The binder covered a surface of NusB, a transcription antitermination protein from Ferrovibrio, where helices and neighboring loops displayed a mix of aromatic, aliphatic and charged side chains.

Target sequence: MSDGGQRRGARTDRPAGRRSVARLFAVQALYEIEFGGTNPEAVIADFRTNRQSEEIEGVQMREADADWFAEVVRGVARQQAEVDRVIKDAMPRVDALDRMEAILRYALRCAAYEIIARIDVPATTVIDEYLGIVRAFFGPREIKLANGVIDAVARKLRPGEFTA

The starting design, a 65-residue minibinder with three helices: FGENFTLGRELDKIKELYKKDPKEALEYYEKVEKYLKERGDINALAKLSTLRPIYKLIKKKLSNQ

Backbone model:
């Protein structure tokens, strides 16, 4: 089960997952929505029409799972109060989420949404995927914070996946 | 910028400028973009892809004059 494009067993190759790309774009879209005050449906429609075909210098990824992207963006936007409550329960200070940098906040929101709504995705997969995104934008302090928060959310909402 | 660069911090600054003066936001955006292109690190591409929609918003606001 592996060919030229997927040498995950050999390790270091590339994440070819369309969902991984979709997660990155969802965090970006949610930030764009907050930045510009734009309608989530308009951003999703623009993504389907234009953003999929854009090339960014050195980015060779071609296709995101557009339906996954749309679900995460809509899910966070429509359920933000519940998503934020779940995150805040995993944090020591009530207003810490509102004070953190926006990209970090949206990475946490997307991770929490998936843990809440997508029981078909292992919680460890959600953790690993969103930590990869956080690592792209932030340093060790933020990575450690995100790991602690997402792990705590996952253990609270999915204790059966964490039998230790 | 420097060894402790985080794009999240820079995005928040671009957002503050965008609210006050989109021309200043564009100028700062271009400095961040140039820095990312010059580093060439593996995460620069994810960071640049995040900047692209923000660029379009700034340009749209400037062109709506």
């Amino acid at each position: 089960m592996s060919d030229g494009g997927q040498r995950r067993g050999a390790r270091t190759d590339r994440p070819a997952g369309r969902r991984s790309v979709a997660r990155l774009f969802a965090v970006q879209a949610l930030y764009e929505i907050e930045f510009g005050g734009t309608n989530p449906e308009a951003v999703i429609a623009d993504f389907r029409t234009n953003r999929q075909s854009e090339e960014i210098e050195g980015v060779q990824m071609r296709e995101a799972d557009a339906d996954w992207f749309a679900e995460v963006v809509r899910g966070v936007a429509r359920q933000q109060a519940e998503v934020d409550r779940v995150i805040k329960d995993a944090m020591p200070r009530v207003d810490a989420l509102d004070r953190m940098e926006a990209i970090l906040r949206y990475a946490l929101r997307c991770a929490a949404y998936e843990i809440i709504a997508r029981i078909d995705v292992p919680a460890t997969t959600v953790i690993d995927e969103y930590l990869g995104i956080v690592r792209a934008f932030f340093g060790p302090r933020e990575i450690k914070l995100a790991n602690g928060v997402i792990d705590a959310v996952a253990r609270k909402l999915r204790p059966g996946e964490f039998t230790a | 910028f420097g060894e402790n660069f985080t794009l999240g911090r820079e995005l928040d600054k671009i957002k503050e400028l965008y609210k006050k003066d989109p021309k200043e936001a564009l100028e700062y955006y271009e400095k961040v973009e140039k820095y990312l292109k010059e580093r060439g690190d593996i995460n620069a591409l994810a960071k640049l892809s995040t900047l692209r929609p923000i660029y379009k918003l700034i340009k749209k606001k400037l062109s709506n004059q």

Nothing was measured at the bench: all structures were predicted, and each effect was judged from a computed interface score. Each round changed the baseline, meaning the best binder so far.

## Round 1: positions 45 and 57

Changing leucine 45 to glycine and leucine 57 to methionine was computed to be unfavorable. These helix 3 leucines had rested on the target's Val59 and Phe35, respectively, and the variant could not be placed reliably. Glycine removes packing surface and tends to loosen helices, but neither change was tested alone.

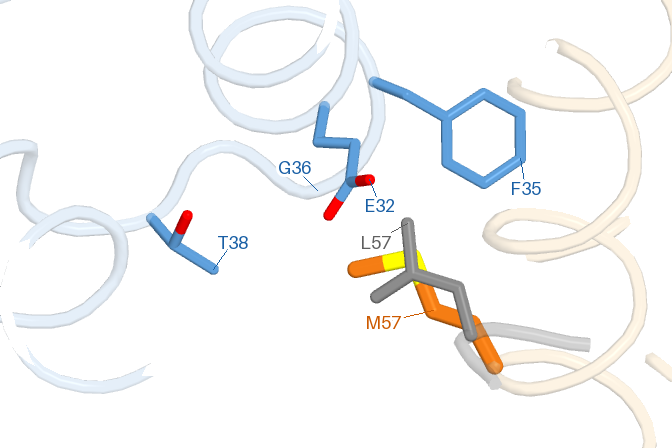
Leucine 57 to methionine, with the old side chain gray, the new one orange and the target's Glu32, Phe35, Gly36 and Thr38 blue. The close-ups each come from a single predicted structure, whose polar contacts are dashed; only those that persist from model to model count as bonds in the text.

## Round 2: position 15

Lysine 15 to aspartate was predicted to diminish binding greatly. From helix 1, Lys15 had formed a salt bridge with the target's Glu34 and leaned on its Phe35. No dependable complex emerged, possibly because aspartate brought a negative charge next to that glutamate.

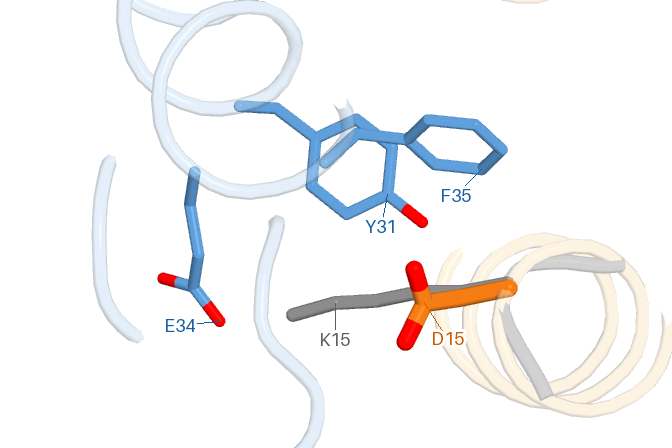
Lysine 15 to aspartate, laid onto the earlier pose beside the target's Tyr31, Glu34 and Phe35.

## Round 3: position 45

Leucine 45 to arginine was inferior by the score. Leucine had packed against the target's Val59, whereas arginine only grazed its Glu57. The binder shifted: its Ala46 reached the target's Phe137, but its Thr6 and Leu7 lost their hold on the target's Phe138 and Phe137. A long, charged side chain seemed ill suited to this nonpolar spot.

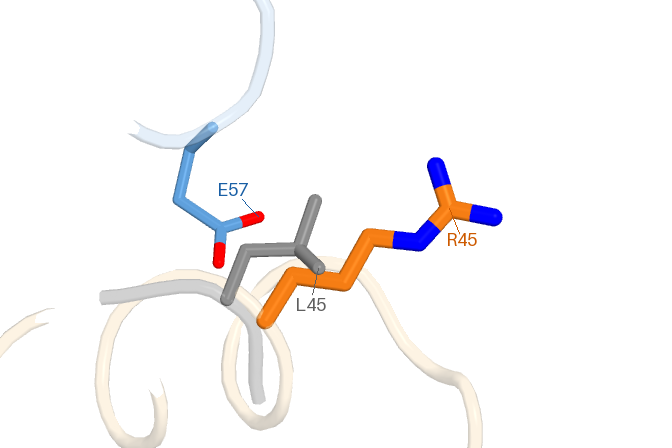
Leucine 45 to arginine near the target's Glu57, with the old binder laid onto the new pose.

## Round 4: positions 43 and 45

Together, asparagine 43 to leucine and leucine 45 to methionine were computed to be strongly unfavorable. The binder's loop residue Asn43 had touched the target's Ala136, and Leu45 the target's Val59. The variant's placement was too uncertain to show what had failed.

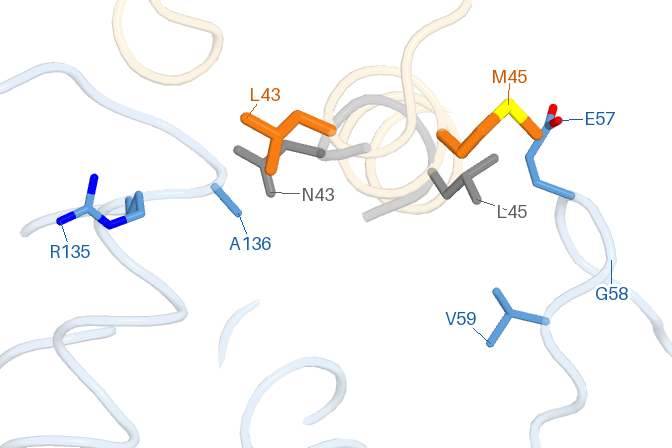
Asparagine 43 to leucine and leucine 45 to methionine, near the target's Val59 and Ala136.

## Round 5: position 15

Lysine 15 to tyrosine left predicted binding about the same and was not kept. Tyrosine still lay against the target's Phe35 and replaced the salt bridge to its Glu34 with a hydrogen bond to that residue's backbone, apparently an even trade.

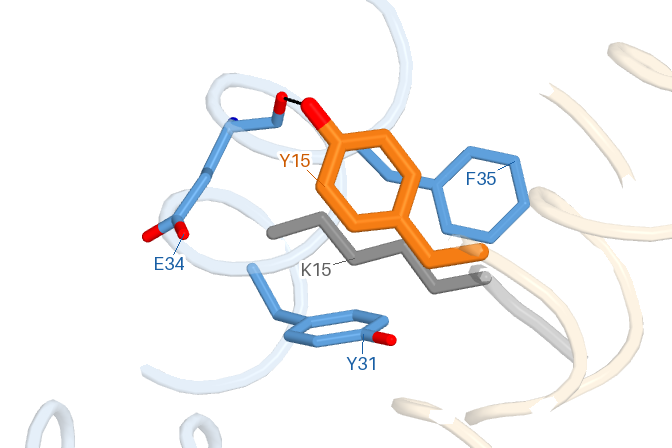
Lysine 15 to tyrosine beside the target's Tyr31, Glu34 and Phe35.

## Round 6: positions 6 and 37

Threonine 6 to asparagine, paired with lysine 37 to serine, was predicted to diminish binding. Thr6, in a binder loop, had rested on the target's Phe138, while Lys37 in helix 2 had formed a salt bridge with the target's Glu57. No trustworthy pose resulted, and disturbing either contact could have been responsible.

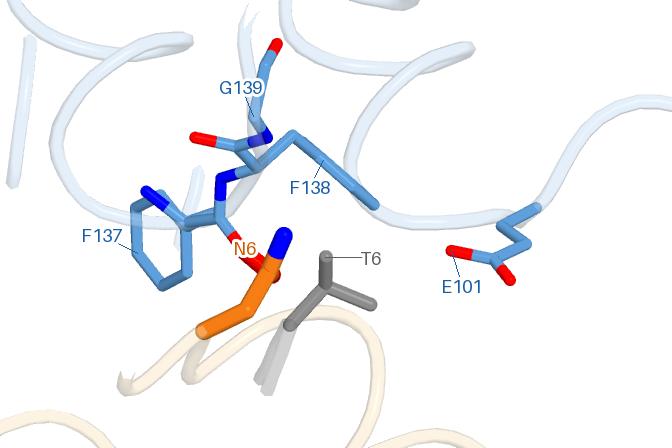
Threonine 6 to asparagine near the target's Glu101, Phe137 and Phe138.

## Round 7: position 37

Lysine 37 to glutamine came out inferior by the score. Glutamine still lay along the target's Glu57, but a hydrogen bond replaced the salt bridge. This suggested that the positive charge itself mattered beside that acidic loop.

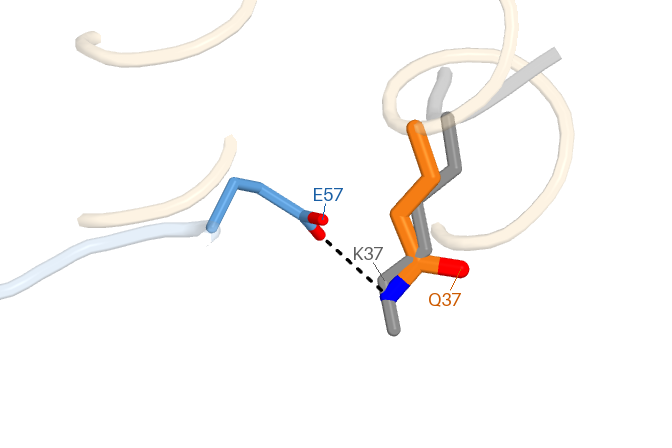
Lysine 37 to glutamine next to the target's Glu57.

## Round 8: position 45

Leucine 45 to valine was computed to be favorable and entered the baseline. Valine kept the contact with the target's Val59 and added its Ile56, although the binder's Arg52 stopped packing there. The shorter, branched side chain may have let this target loop settle more snugly against helix 3.

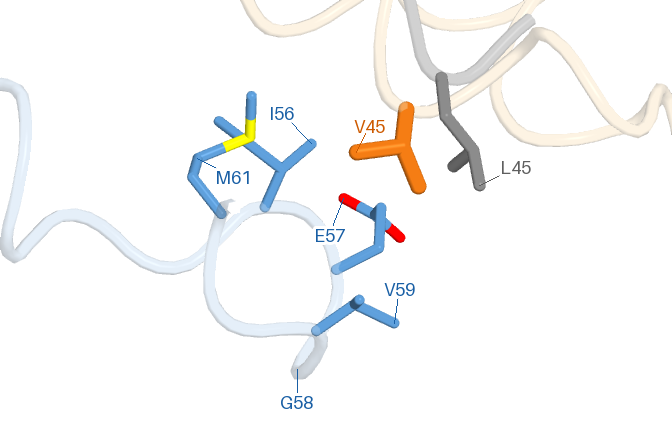
Leucine 45 to valine among the target's Ile56, Val59 and Met61.

## Round 9: position 15

Lysine 15 to asparagine was level with the new baseline by the score, so lysine stayed. Asparagine retained packing on the target's Phe35 without the salt bridge to its Glu34, which implied that the bridge was dispensable.

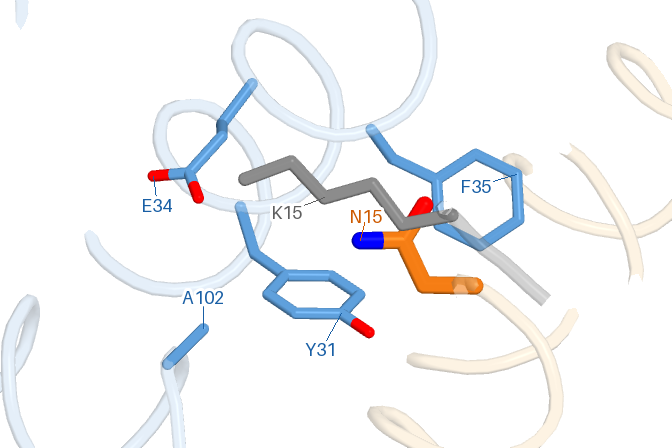
Lysine 15 to asparagine near the target's Tyr31, Glu34, Phe35 and Ala102.

## Round 10: position 15

Lysine 15 to glutamine was predicted to boost binding and was carried forward. It too gave up the salt bridge to the target's Glu34 and stayed against its Phe35. Glutamine's extra methylene may have fitted better than asparagine, but the contacts did not explain the gain.

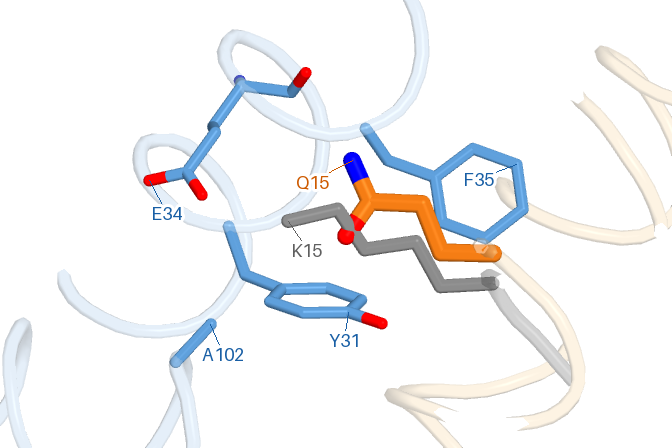
Lysine 15 to glutamine near the target's Tyr31, Glu34, Phe35 and Ala102.

## Round 11: position 46

Alanine 46 to glutamine was computed to be roughly neutral and was not adopted. In helix 3, the alanine's backbone had hydrogen-bonded to the target's Gln28, whereas glutamine rested on the target's Leu24. The position appeared to have room for a larger side chain without rewarding it.

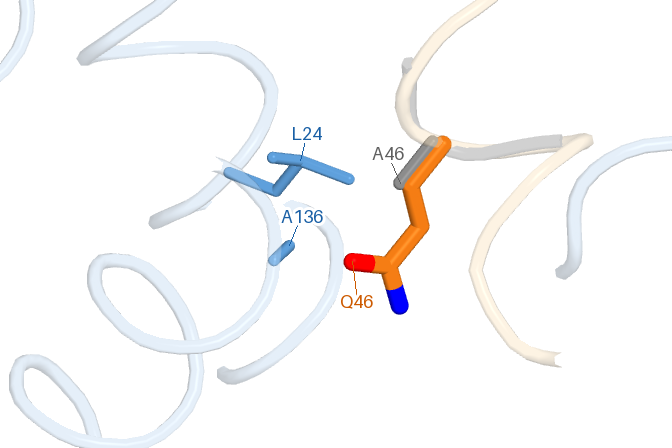
Alanine 46 to glutamine with the target's Leu24 and Ala136.

## Round 12: positions 36 and 57

The variant changing leucine 36 to valine and leucine 57 to isoleucine was far superior by the score, and both changes joined the baseline. Position 36, in helix 2, made no consistent target contact before or after. Ile57 kept leucine's contact with the target's Phe35 and added its Gly36.

Elsewhere, the binder's Ile58 reached the target's Phe35 and Val45 reached the target's Met61, while Ser49 lost a backbone hydrogen bond to the target's Arg51. Helix 3 may have been seated better, though neither change could be credited alone.

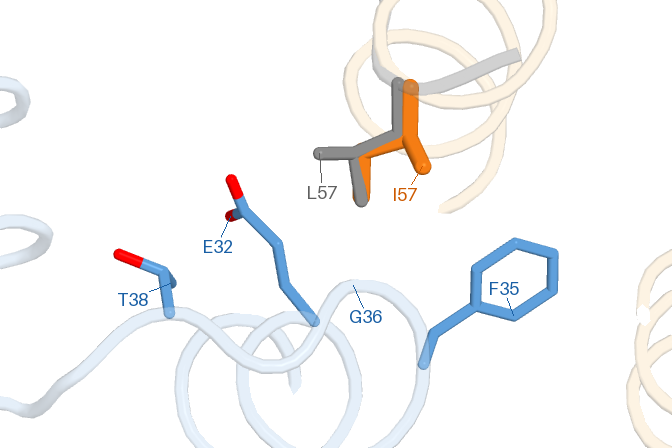
Leucine 57 to isoleucine beside the target's Glu32, Phe35, Gly36 and Thr38.

## Round 13: positions 12 and 52

Aspartate 12 to asparagine with arginine 52 to asparagine was computed to be unfavorable. In helix 1, Asn12 preserved the packing on the target's Glu101 and the hydrogen bond to its Ala102 backbone. In helix 3, Asn52 only brushed the target's Glu54 and Ile56, where arginine had formed a salt bridge with Glu54 and a hydrogen bond to the Glu55 backbone. Those losses were the likelier cause, despite a new hydrogen bond from the binder's Gln15 to the target's Glu34.

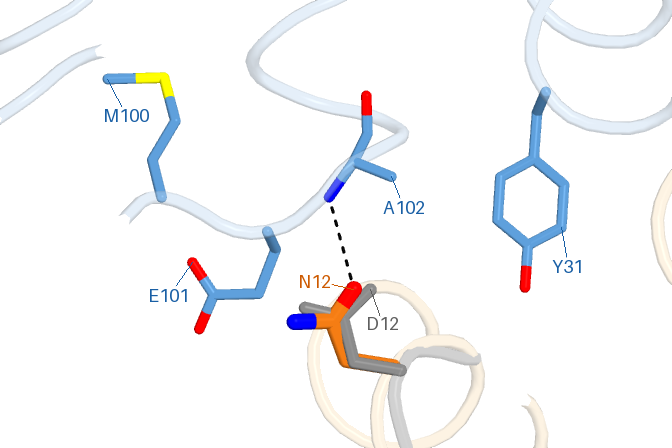
Aspartate 12 to asparagine near the target's Glu101 and Ala102.

## Round 14: position 11

Leucine 11 to aspartate was predicted to diminish binding sharply. This helix 1 leucine had nestled against the target's Tyr31 and Ile103, with its backbone hydrogen-bonded to the tyrosine. The variant had no reliable pose, plausibly because burying a charge among nonpolar groups is costly.

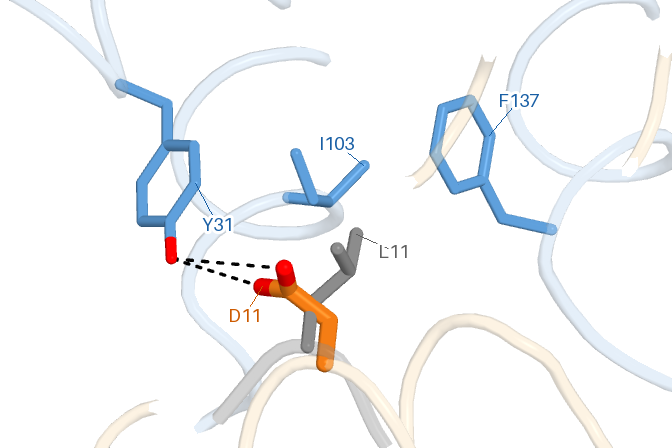
Leucine 11 to aspartate among the target's Tyr31, Ile103 and Phe137.

## Round 15: positions 43 and 54

Combining asparagine 43 to methionine with isoleucine 54 to tyrosine was far inferior by the score. The binder's Asn43 had touched the target's Ala136, and Ile54 in helix 3 had packed against the target's Tyr31 and Phe35. No convincing complex was predicted. Tyrosine may have crowded those rings, but replacing Asn43 could also have contributed.

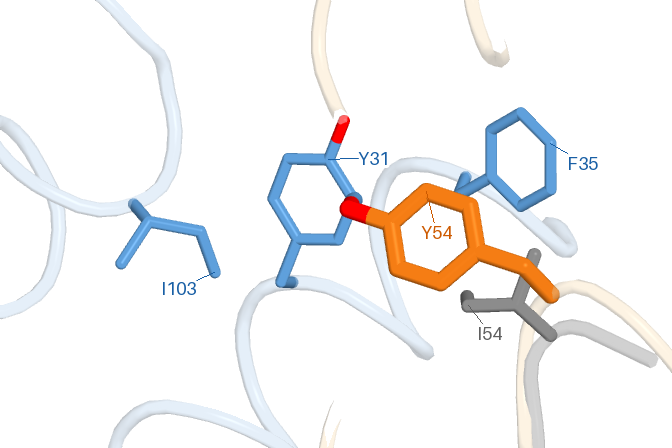
Isoleucine 54 to tyrosine with the target's Tyr31, Phe35 and Ile103.

## Round 16: positions 12 and 37

Aspartate 12 to glutamate plus lysine 37 to glutamate was computed to be highly unfavorable. Asp12 had contacted the target's Glu101 and Ala102, and Lys37 had paired with the target's Glu57. The new side chains put negative charges close to Glu101 and Glu57, respectively, so repulsion was a likely cause. The binder's Arg52 also lost its hydrogen bond to the target's Glu55 backbone.

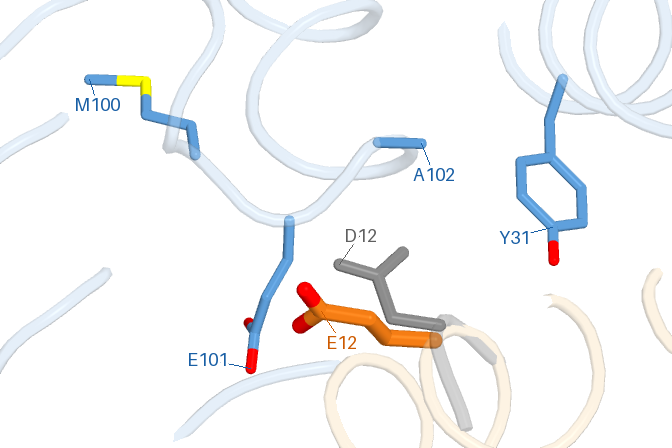
Aspartate 12 to glutamate near the target's Glu101 and Ala102.

## Round 17: position 57

Isoleucine 57 to lysine was predicted to diminish binding. Lysine still lay on the target's Phe35 and exchanged packing on its Gly36 for a hydrogen bond to that residue's backbone. However, the binder's Ile14 and Ile58 both came away from Phe35, which probably outweighed the new bond.

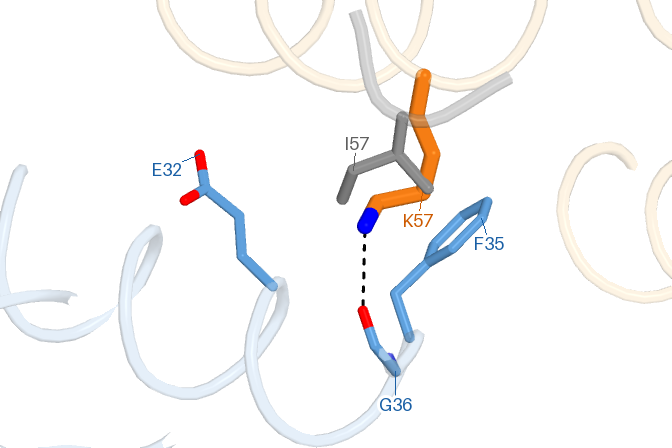
Isoleucine 57 to lysine beside the target's Glu32, Phe35 and Gly36.

## The final design

The best design was the baseline from round 12, which carried lysine 15 to glutamine, leucine 36 to valine, leucine 45 to valine and leucine 57 to isoleucine. It was far superior to the start by the score, and its interface was predicted with confidence.

Final sequence: FGENFTLGRELDKIQELYKKDPKEALEYYEKVEKYVKERGDINAVAKLSTLRPIYKIIKKKLSNQ

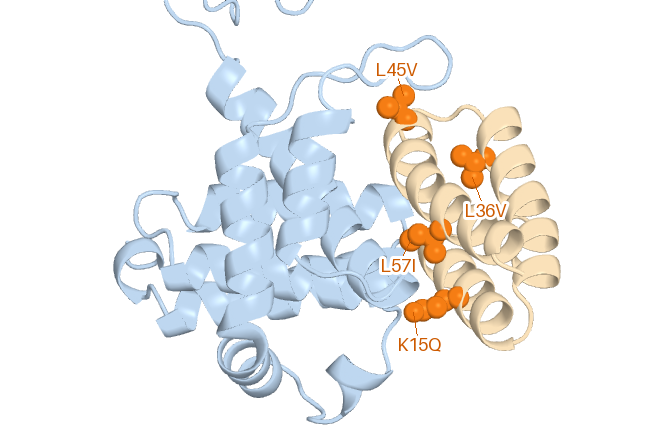
The final complex, with the target pale blue, the binder pale orange and the side chains that differ from the start as orange spheres.

## What the predictions favored

The predictions favored nonpolar cover for the target's Tyr31, Phe35 and Ile103, supplied by the binder's Leu11, Ile14, Tyr18, Ile54, Ile57 and Ile58. Beside that patch, neutral glutamine did best at binder position 15. Against the target's loop, they favored a compact valine at position 45 for its Ile56, Val59 and Met61, and positive charges at position 37 and probably 52 for its Glu57 and Glu54.

The modelled interface also included backbone hydrogen bonds from the binder's Leu7 and Gly8 to the target's Phe137, and hydrogen bonds from Ser49 and Thr50 to the target's Gln28, although those positions were never varied.

The choices to avoid in the binder were aspartate at 11 or 15, arginine at 45, lysine at 57 and loss of the positive charge at 37. Paired changes also argued, less directly, against crowding the target's glutamates with more acid, replacing Asn43 with a nonpolar residue or placing tyrosine at 54.